Researcher: The target is bacterial thioredoxin: MMLHTKLNHIESTQQYQELLSSGKKIAVVCGRMGPMCIPVYDVMDSLKTKYPDVEFMDMEFDAPVAAETIRRLPETRSFQGLPFTVYFRDGKVAAATSSIQNKQQVKEILDAKLK

The starting nanobody, numbered sequentially along its chain, is: QVQLVESGGGLVQAGGSLRLSCAASGRTSSIKATGWFRQAQGKEREFVATIVMRSGETYYTNSVKGRFTISRDDATNTVYLQMNSLKPEDTAIYYCAAHARYRDPLTGLWIPEDYWGQGTQVTVSS

Here is the predicted structure of the unmutated complex.
Amino acid sequence: MMLHTKLNHIESTQQYQELLSSGKKIAVVCGRMGPMCIPVYDVMDSLKTKYPDVEFMDMEFDAPVAAETIRRLPETRSFQGLPFTVYFRDGKVAAATSSIQNKQQVKEILDAKLK
Amino acid sequence: QVQLVESGGGLVQAGGSLRLSCAASGRTSSIKATGWFRQAQGKEREFVATIVMRSGETYYTNSVKGRFTISRDDATNTVYLQMNSLKPEDTAIYYCAAHARYRDPLTGLWIPEDYWGQGTQVTVSS
């Protein structure tokens, strides 16, 4: 199952673990092709060139990898809506949000937490 | 379970206006956001606008900013898309979509669900 976005996809737990262990800055948008998710994928795609040191990734919410990773995080367990957006720095969660976000909201998190 | 019914589509001249309605029924208290998408013939469905029910925050794709306004009437469980300054490029089937959630009583986890209407045609003549 693959999201129809311009973002690179996390499709396996091994890929997720390799990204976190790399020490890279990562933004993962875990969702579906639904009304609150699509705008966030678009925001992330629009920010790739301004934040070249951040890996912008998506992950399908209903895929096994999501159940094994993003959906098990303490930071996301109480979230009530999609997408789950999680920001990693040095293999650790630096921030997490649920639901739709606009470009300014995402930029504020990137500047505050992933700089 | 949520049902969505769109109405208000039709034929309009370029520069004109239309207002689309999306009436929700069923478990409407479970809806967190309602949005509009459109699909032109031969193209993929694209995002138009979303309103978050609790906050009232709105989000628009760039091509409709300043021309389209999404709004809601909580008393009637209806979301509107006011479309002004219409262009031939706005011609499409317009779909209402809702993002809802419910609590799974067995696990205690929140289960997200997306609902779609059947669509209403908007045709903008030049």

Modeller: Every structure and binding change discussed here is a computational prediction, and none has been measured.

Researcher: Would one expect the Pro112Leu mutant to bind less well than the starting design?

Modeller: Yes, weaker binding is expected, so the starting design remains the incumbent. In the binder's CDR3, leucine keeps proline's backbone hydrogen bond to the target's Arg32 and its contacts with Phe61 and Leu82, but reaches nothing new. The binder's Arg101 gains a hydrogen bond to the target's Gln80 backbone, while His99 loses one to the Leu82 backbone and Tyr59 leaves the target's Gln101. Leucine may give up proline's rigidity for too little in return.

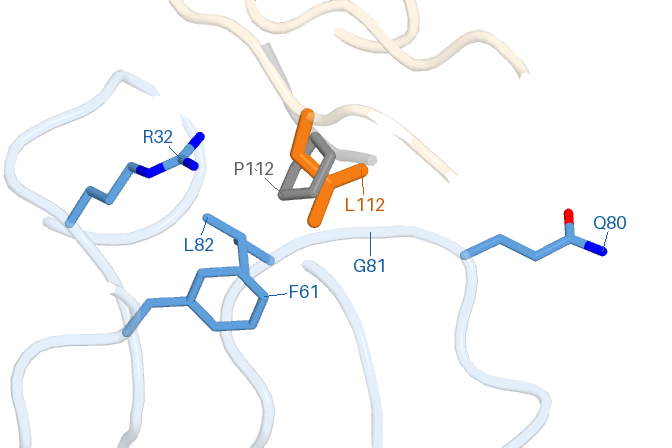
Pro112Leu beside the target's Arg32, Phe61 and Leu82, with the old side chain gray, the new one orange and target residues blue. Throughout, dashed lines are the polar contacts of just the one model drawn; the description keeps to bonds found in a majority of the models.

Researcher: Does Lys32Thr + Trp110Phe improve binding over the incumbent?

Modeller: No, predicted binding is on a par, and the pair is not kept. The binder's Lys32, in CDR1, lies against the target's Gln80 and Gly81, and Trp110, in CDR3, also meets Gln80. Neither smaller replacement holds a lasting contact, though the binder's Thr50 picks up the target's Met36. The lost contacts seem to be worth little.

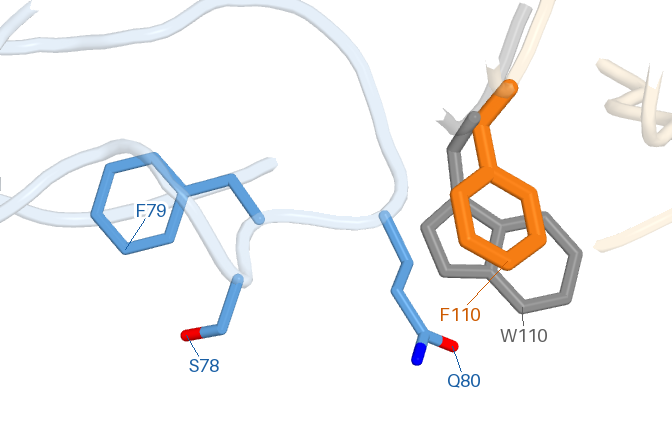
Trp110Phe near the target's Phe79 and Gln80.

Researcher: Judge Tyr59Trp + Pro112Phe: does binding drop?

Modeller: No, it climbs in the prediction, and this mutant becomes the incumbent. In CDR2, Trp59 keeps the target's Ile100 and trades polar Gln101 and Asn102 for Pro39. Phe112 retains the backbone bond to Arg32 and the contacts with Phe61 and Leu82, and extends to the target's Gln80, Gly81 and Phe84. Both larger side chains plausibly bury more nonpolar surface, but since they arrive together, neither can take the credit alone.

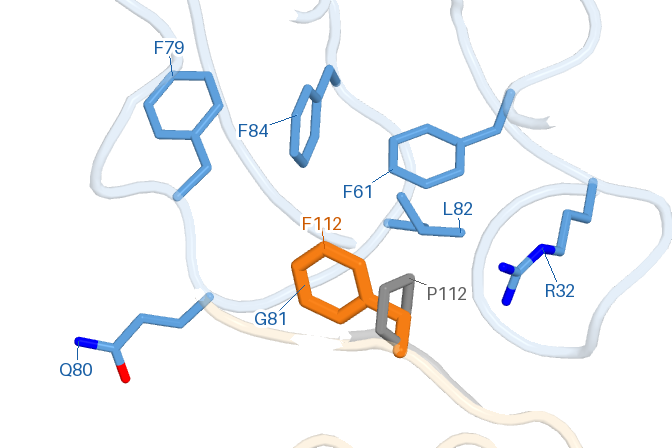
Pro112Phe among the target's Arg32, Phe61, Leu82 and Phe84.

Researcher: Is Phe112Tyr a favourable substitution?

Modeller: No, it is predicted to be unfavourable, so Phe112 stays. Tyrosine keeps all of phenylalanine's partners and even adds a hydrogen bond to the backbone of the target's Phe79. The binder's Thr50 swaps contact with the target's Pro35 for Ile100, and Asp114 meets Pro35. These contacts do not clearly explain the decline. Perhaps stripping water from a hydroxyl in this largely nonpolar site costs more than the new bond repays.

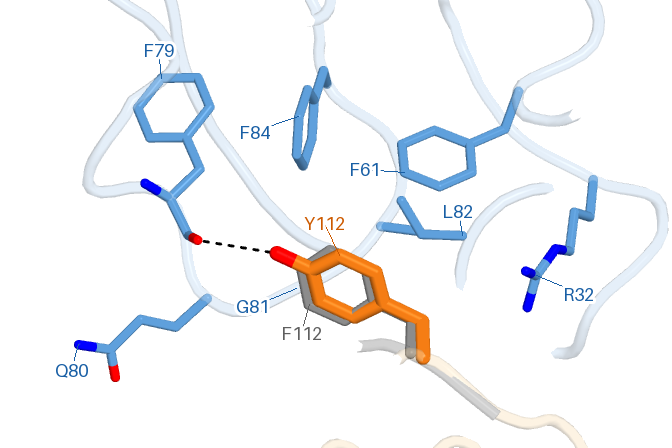
Phe112Tyr with the target's Phe61, Phe79, Leu82 and Phe84.

Researcher: True or false: Arg101Leu makes the nanobody a weaker binder.

Modeller: True, it is modelled as weaker and is set aside. Like arginine, leucine at this CDR3 position rests against the target's Gln80. The losses come elsewhere: the binder's Thr50 gives up its hydrogen bond and contact with the target's Pro35, and Phe47 leaves Ile38. A hydrophobic side chain may be a poor neighbour for the polar glutamine, and may unsettle how the binder sits.

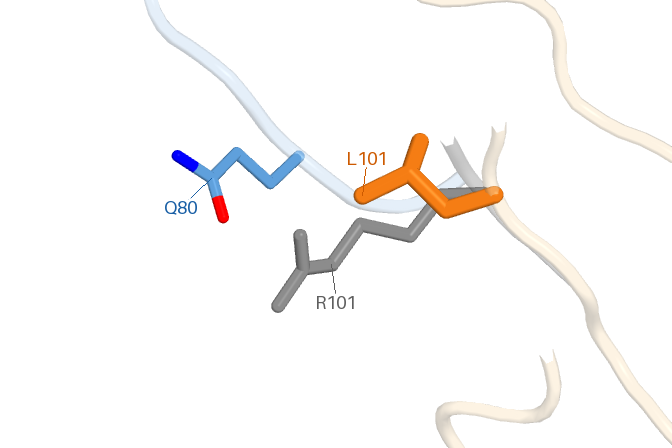
Arg101Leu next to the target's Gln80.

Researcher: Should Glu113Phe bind less well than the incumbent?

Modeller: No, comparable binding is anticipated, and Glu113 remains. This CDR3 residue only grazes the target's Arg32, as either glutamate or phenylalanine. Since removing the charge changes so little, the glutamate probably has no important pairing with that arginine.

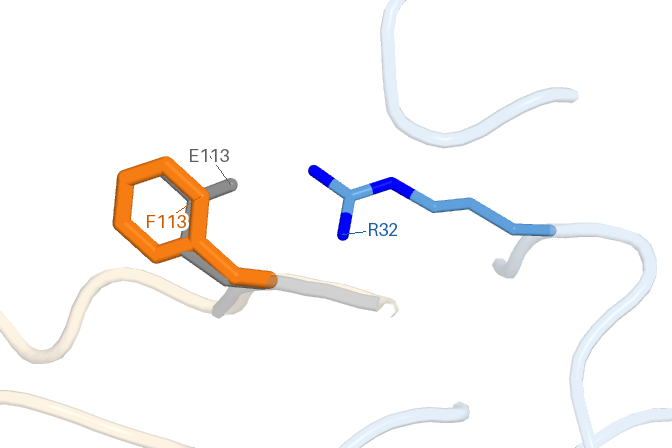
Glu113Phe near the target's Arg32.

Researcher: Does His99Tyr improve on the incumbent?

Modeller: Yes, predicted binding improves, and Tyr99 is carried forward. Both side chains at this CDR3 position touch the target's Pro35, Met36 and Leu82 and hydrogen-bond to the Leu82 backbone. The only addition is a bond from the binder's Arg101 to the target's Gln80 backbone. With the same partners before and after, one can only infer that the larger, less polar ring fills this hydrophobic spot better while still supplying the hydrogen bond.

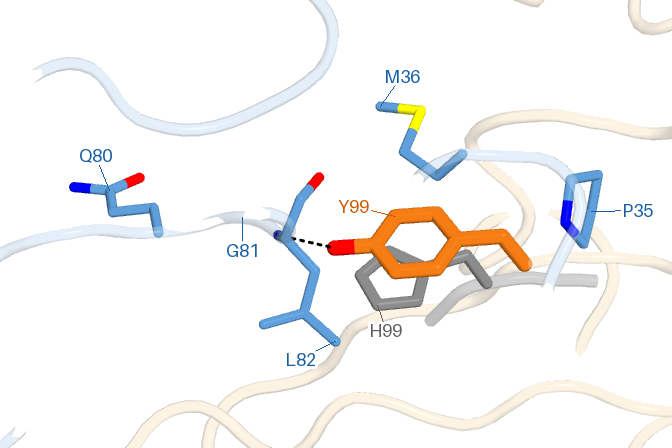
His99Tyr against the target's Pro35, Met36 and Leu82.

Researcher: Now judge Phe112Ile: does binding fall?

Modeller: Yes, it falls sharply in the model, and the incumbent stands. Isoleucine keeps the backbone bond to the target's Arg32 and touches Arg32 and Leu82, but loses Phe61, Gln80, Gly81 and Phe84. The binder's Tyr99 also stops nestling against Leu82. Hydrophobicity alone appears insufficient: a short, branched side chain cannot span the site as a flat aromatic ring does.

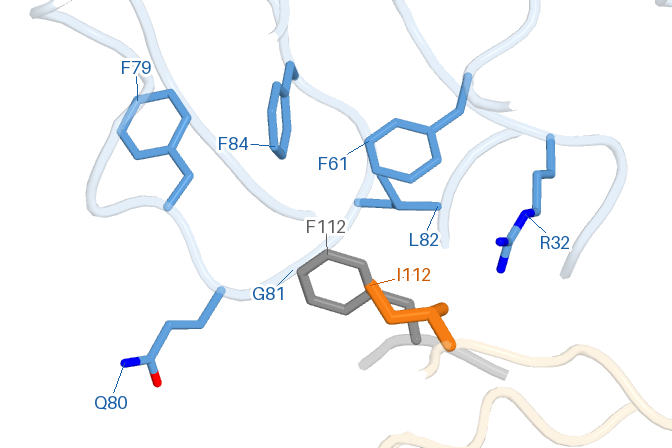
Phe112Ile with the target's Arg32, Phe61, Leu82 and Phe84.

Researcher: Is Arg101Asp favourable for binding?

Modeller: Yes, it is computed to be favourable, and the mutant becomes the incumbent. Arginine lies along the target's Gln80 and hydrogen-bonds to its backbone, whereas aspartate merely brushes Gln80 and Gly81. Contact is lost, so the contacts do not explain the gain. A short, well-hydrated side chain may cost less to accommodate, or negative charge may suit a region that includes the target's Arg32. Leucine's decline suggests that simply removing arginine is not enough.

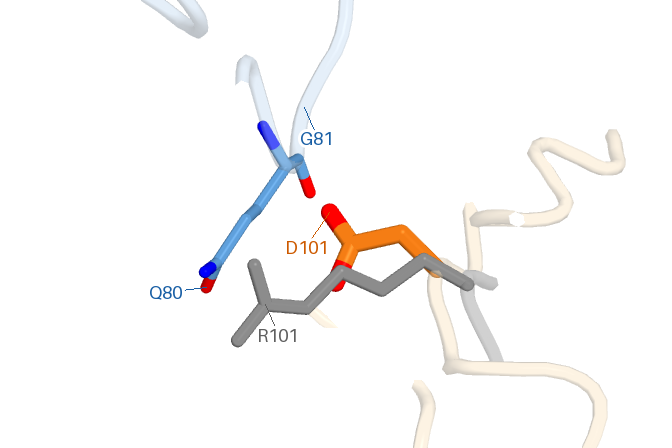
Arg101Asp beside the target's Gln80 and Gly81.

Researcher: True or false: Trp110Thr weakens binding.

Modeller: False; predicted binding barely shifts, and Trp110 stays. Threonine touches the target's Gln80 just as the much larger tryptophan does. This agrees with the earlier mutant carrying Phe110, and suggests that this CDR3 position has little need of a big ring.

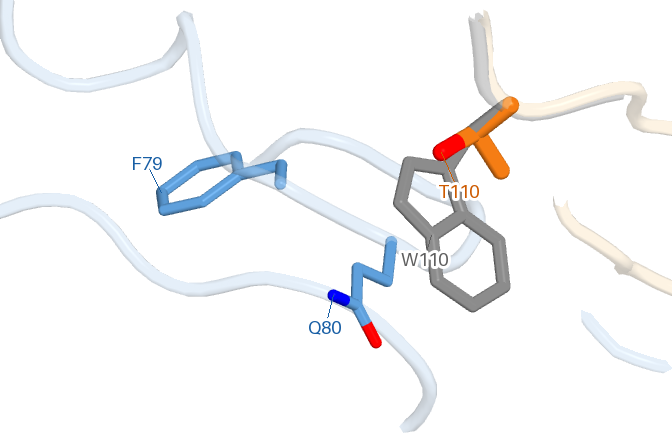
Trp110Thr near the target's Phe79 and Gln80.

Researcher: Would one anticipate weaker binding from Ala97Arg?

Modeller: Yes, weaker binding is anticipated, so alanine is retained. At the base of CDR3, Ala97 sits against the target's Pro35. Arginine keeps that contact and adds a hydrogen bond to the target's Met33 backbone, while the binder's Asp114 forms a salt bridge with the target's Arg32. Around Pro35, the binder's Ala33 gains contact and framework Phe37 loses it. Crowding a long, charged side chain into this snug spot probably outweighs the new polar bonds.

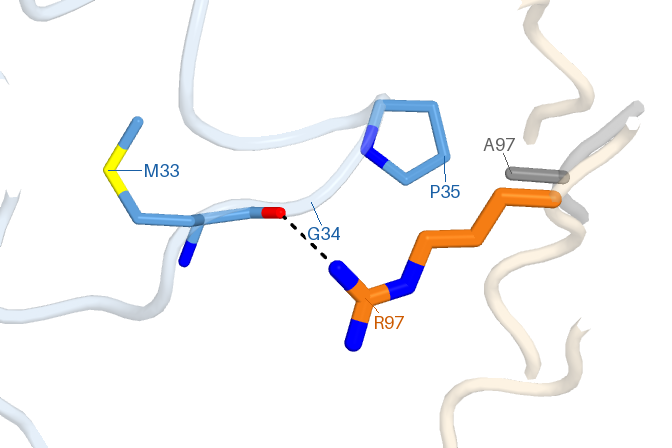
Ala97Arg by the target's Met33, Gly34 and Pro35.

Researcher: Compared with the incumbent, does Tyr99Val bind better?

Modeller: No, modelled binding declines, and Tyr99 is kept. Valine still meets the target's Pro35 and Met36 but loses both the contact and the hydrogen bond with Leu82. The binder's Ala97 also comes off Pro35, and a new bond from the binder's Lys32 to the target's Gln80 backbone does not compensate. Histidine and tyrosine both reach Leu82, so the position seems to need length and a polar group.

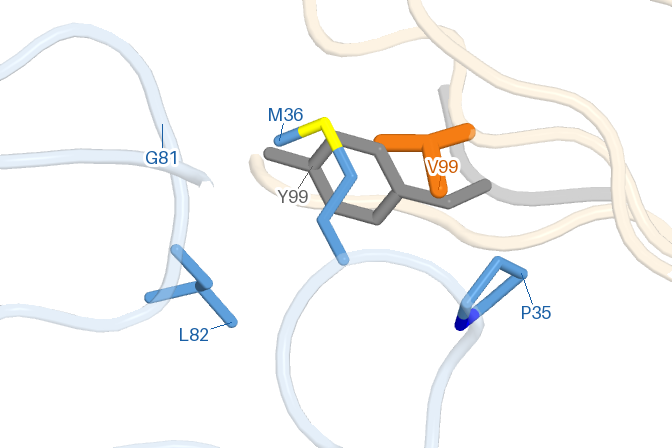
Tyr99Val with the target's Pro35, Met36 and Leu82.

Researcher: What is the verdict on Thr34Asp: does binding drop?

Modeller: No, it holds steady in the prediction, and the substitution is not adopted. The binder's residue 34, in CDR1, has only a glancing contact with the target's Pro35 in either form. The added charge apparently finds neither a partner nor a conflict.

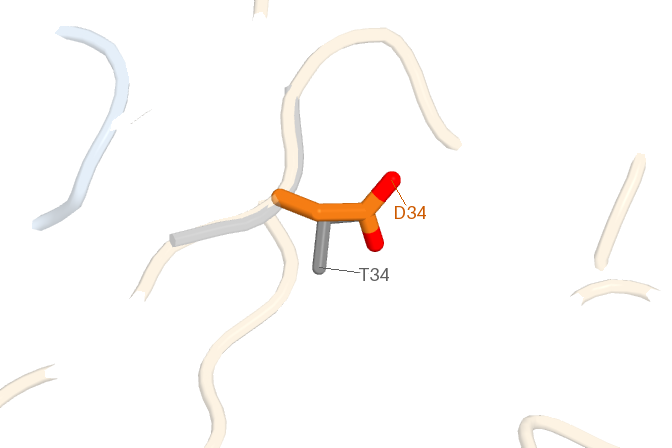
Thr34Asp, with no target residue close enough to be drawn.

Researcher: Is Trp59Ala + Asp114Gly a favourable change?

Modeller: No, it is predicted to be strongly unfavourable, and both substitutions are discarded. In the incumbent, Trp59 covers the target's Pro39, Val43, Ile100 and Asn102; alanine keeps only Pro39. In CDR3, Gly114 loses aspartate's faint contacts with the target's Arg32, Gly34 and Pro35.

The binder also shifts on the target. Its Asp101 gains a salt bridge to the target's Arg32, but Tyr99 loses its bond to Leu82, and Phe37 and Ala97 leave the target's Gly34 and Pro35, respectively. Losing the large ring is a plausible cause, though glycine may also loosen CDR3, and this mutant cannot separate the two.

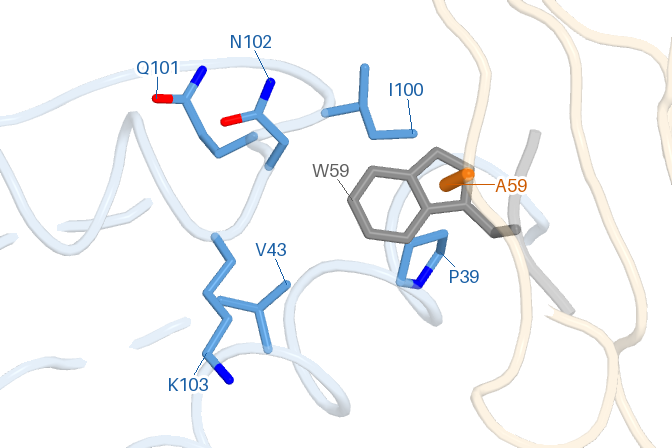
Trp59Ala facing the target's Pro39, Val43, Ile100 and Asn102.

Researcher: True or false: Trp59Asn makes a weaker binder.

Modeller: True, predicted binding weakens, and tryptophan stays. Asparagine scarcely reaches the target's Pro39 and gives up Val43, Ile100 and Asn102. The binder's Lys32 and Ala33 gain contacts with the target's Met36 and Pro35, without making up the loss. As a single substitution, this shows that position 59 matters in its own right, probably because a broad ring covers a mostly hydrophobic patch that a small amide leaves exposed.

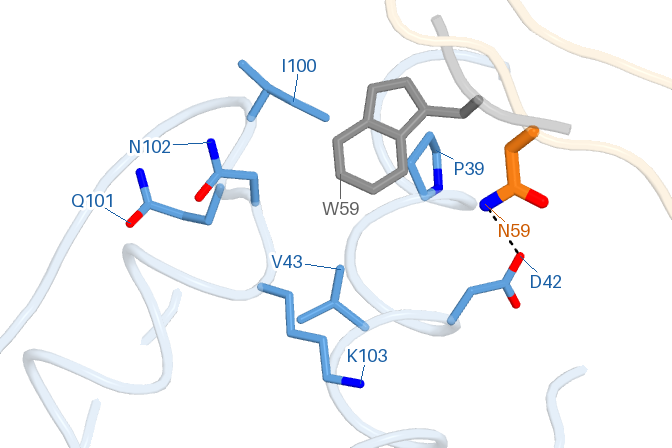
Trp59Asn near the target's Pro39, Val43, Ile100 and Asn102.

Researcher: Would Ala98Val be expected to bind less well?

Modeller: No, similar binding is expected, and the incumbent is unchanged. Either residue at this CDR3 position only skims the target's Pro35. Although it lies between the binder's Ala97 and Tyr99, its side chain probably points away from the target, so extra bulk adds little.

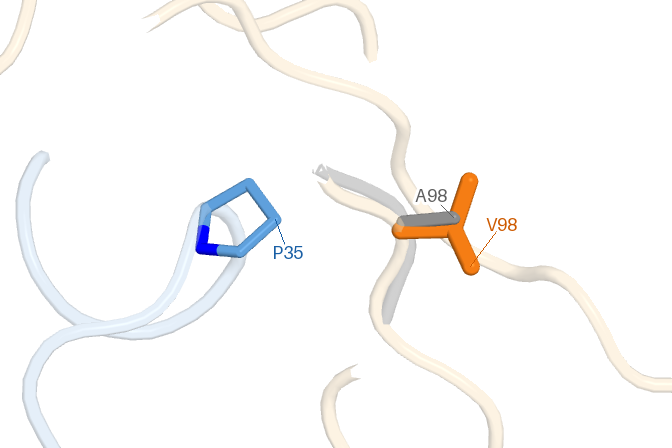
Ala98Val near the target's Pro35.

Researcher: Does Asp101Phe improve binding relative to the incumbent?

Modeller: No, computed binding declines steeply, and Asp101 stays. Phenylalanine makes firmer contact with the target's Gln80 than aspartate does, yet the binder's Trp59 loses the target's Val43 and Ala97 loses Pro35. As with leucine, a hydrophobic group here accompanies losses elsewhere, suggesting that it disturbs a better fit across the interface.

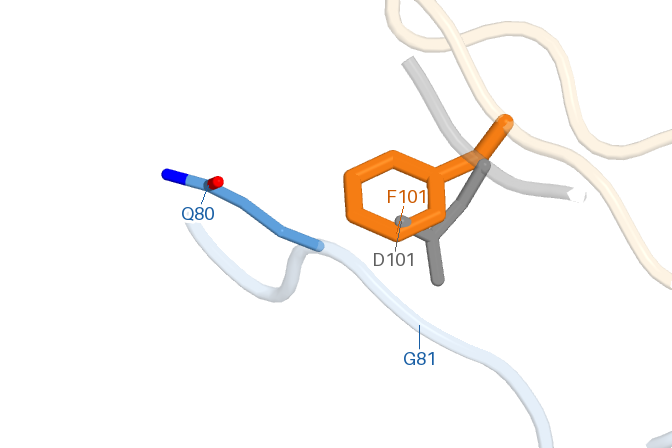
Asp101Phe beside the target's Gln80 and Gly81.

Researcher: Which design comes out best overall?

Modeller: The one carrying Tyr59Trp + His99Tyr + Arg101Asp + Pro112Phe. It is predicted to bind far better than the starting nanobody, with a confidently modelled interface. Its sequence is: QVQLVESGGGLVQAGGSLRLSCAASGRTSSIKATGWFRQAQGKEREFVATIVMRSGETWYTNSVKGRFTISRDDATNTVYLQMNSLKPEDTAIYYCAAYADYRDPLTGLWIFEDYWGQGTQVTVSS

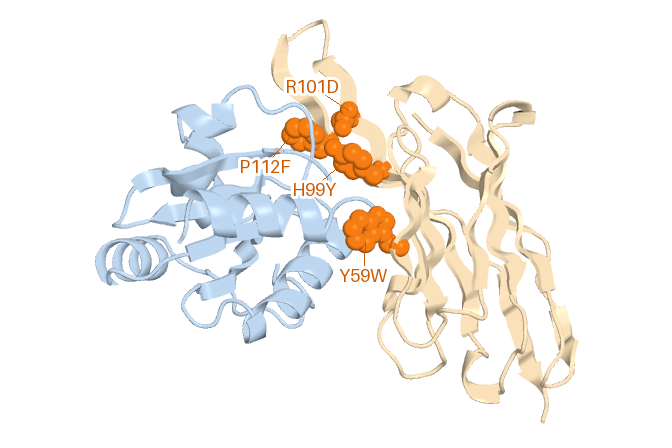
The final complex, with the target pale blue, the binder pale orange and the side chains that differ from the start as orange spheres.

Researcher: What does this target want from a binder?

Modeller: The predictions favour aromatic side chains fitted to its nonpolar patches. Binder position 112 does best with phenylalanine, reaching the target's Phe61, Leu82 and Phe84 while its backbone bonds to Arg32. Position 99 favours tyrosine, which lies against Pro35, Met36 and Leu82 and bonds to the Leu82 backbone. Position 59 suits tryptophan, spread over Pro39, Val43 and Ile100. The binder's Phe37, Thr50 and small Ala97 complete the fit around the target's Pro35, and position 101, near Gln80, favours short, acidic aspartate.

The predictions argue against aliphatic side chains or an added hydroxyl at 112, small residues at 59 or 99, arginine at 97 and hydrophobic residues at 101. Binder positions 32, 34, 98, 110 and 113 appear tolerant of the substitutions tried. An extra hydrogen bond or salt bridge does not by itself improve predicted binding, so preserving the fit of the aromatic rings comes first.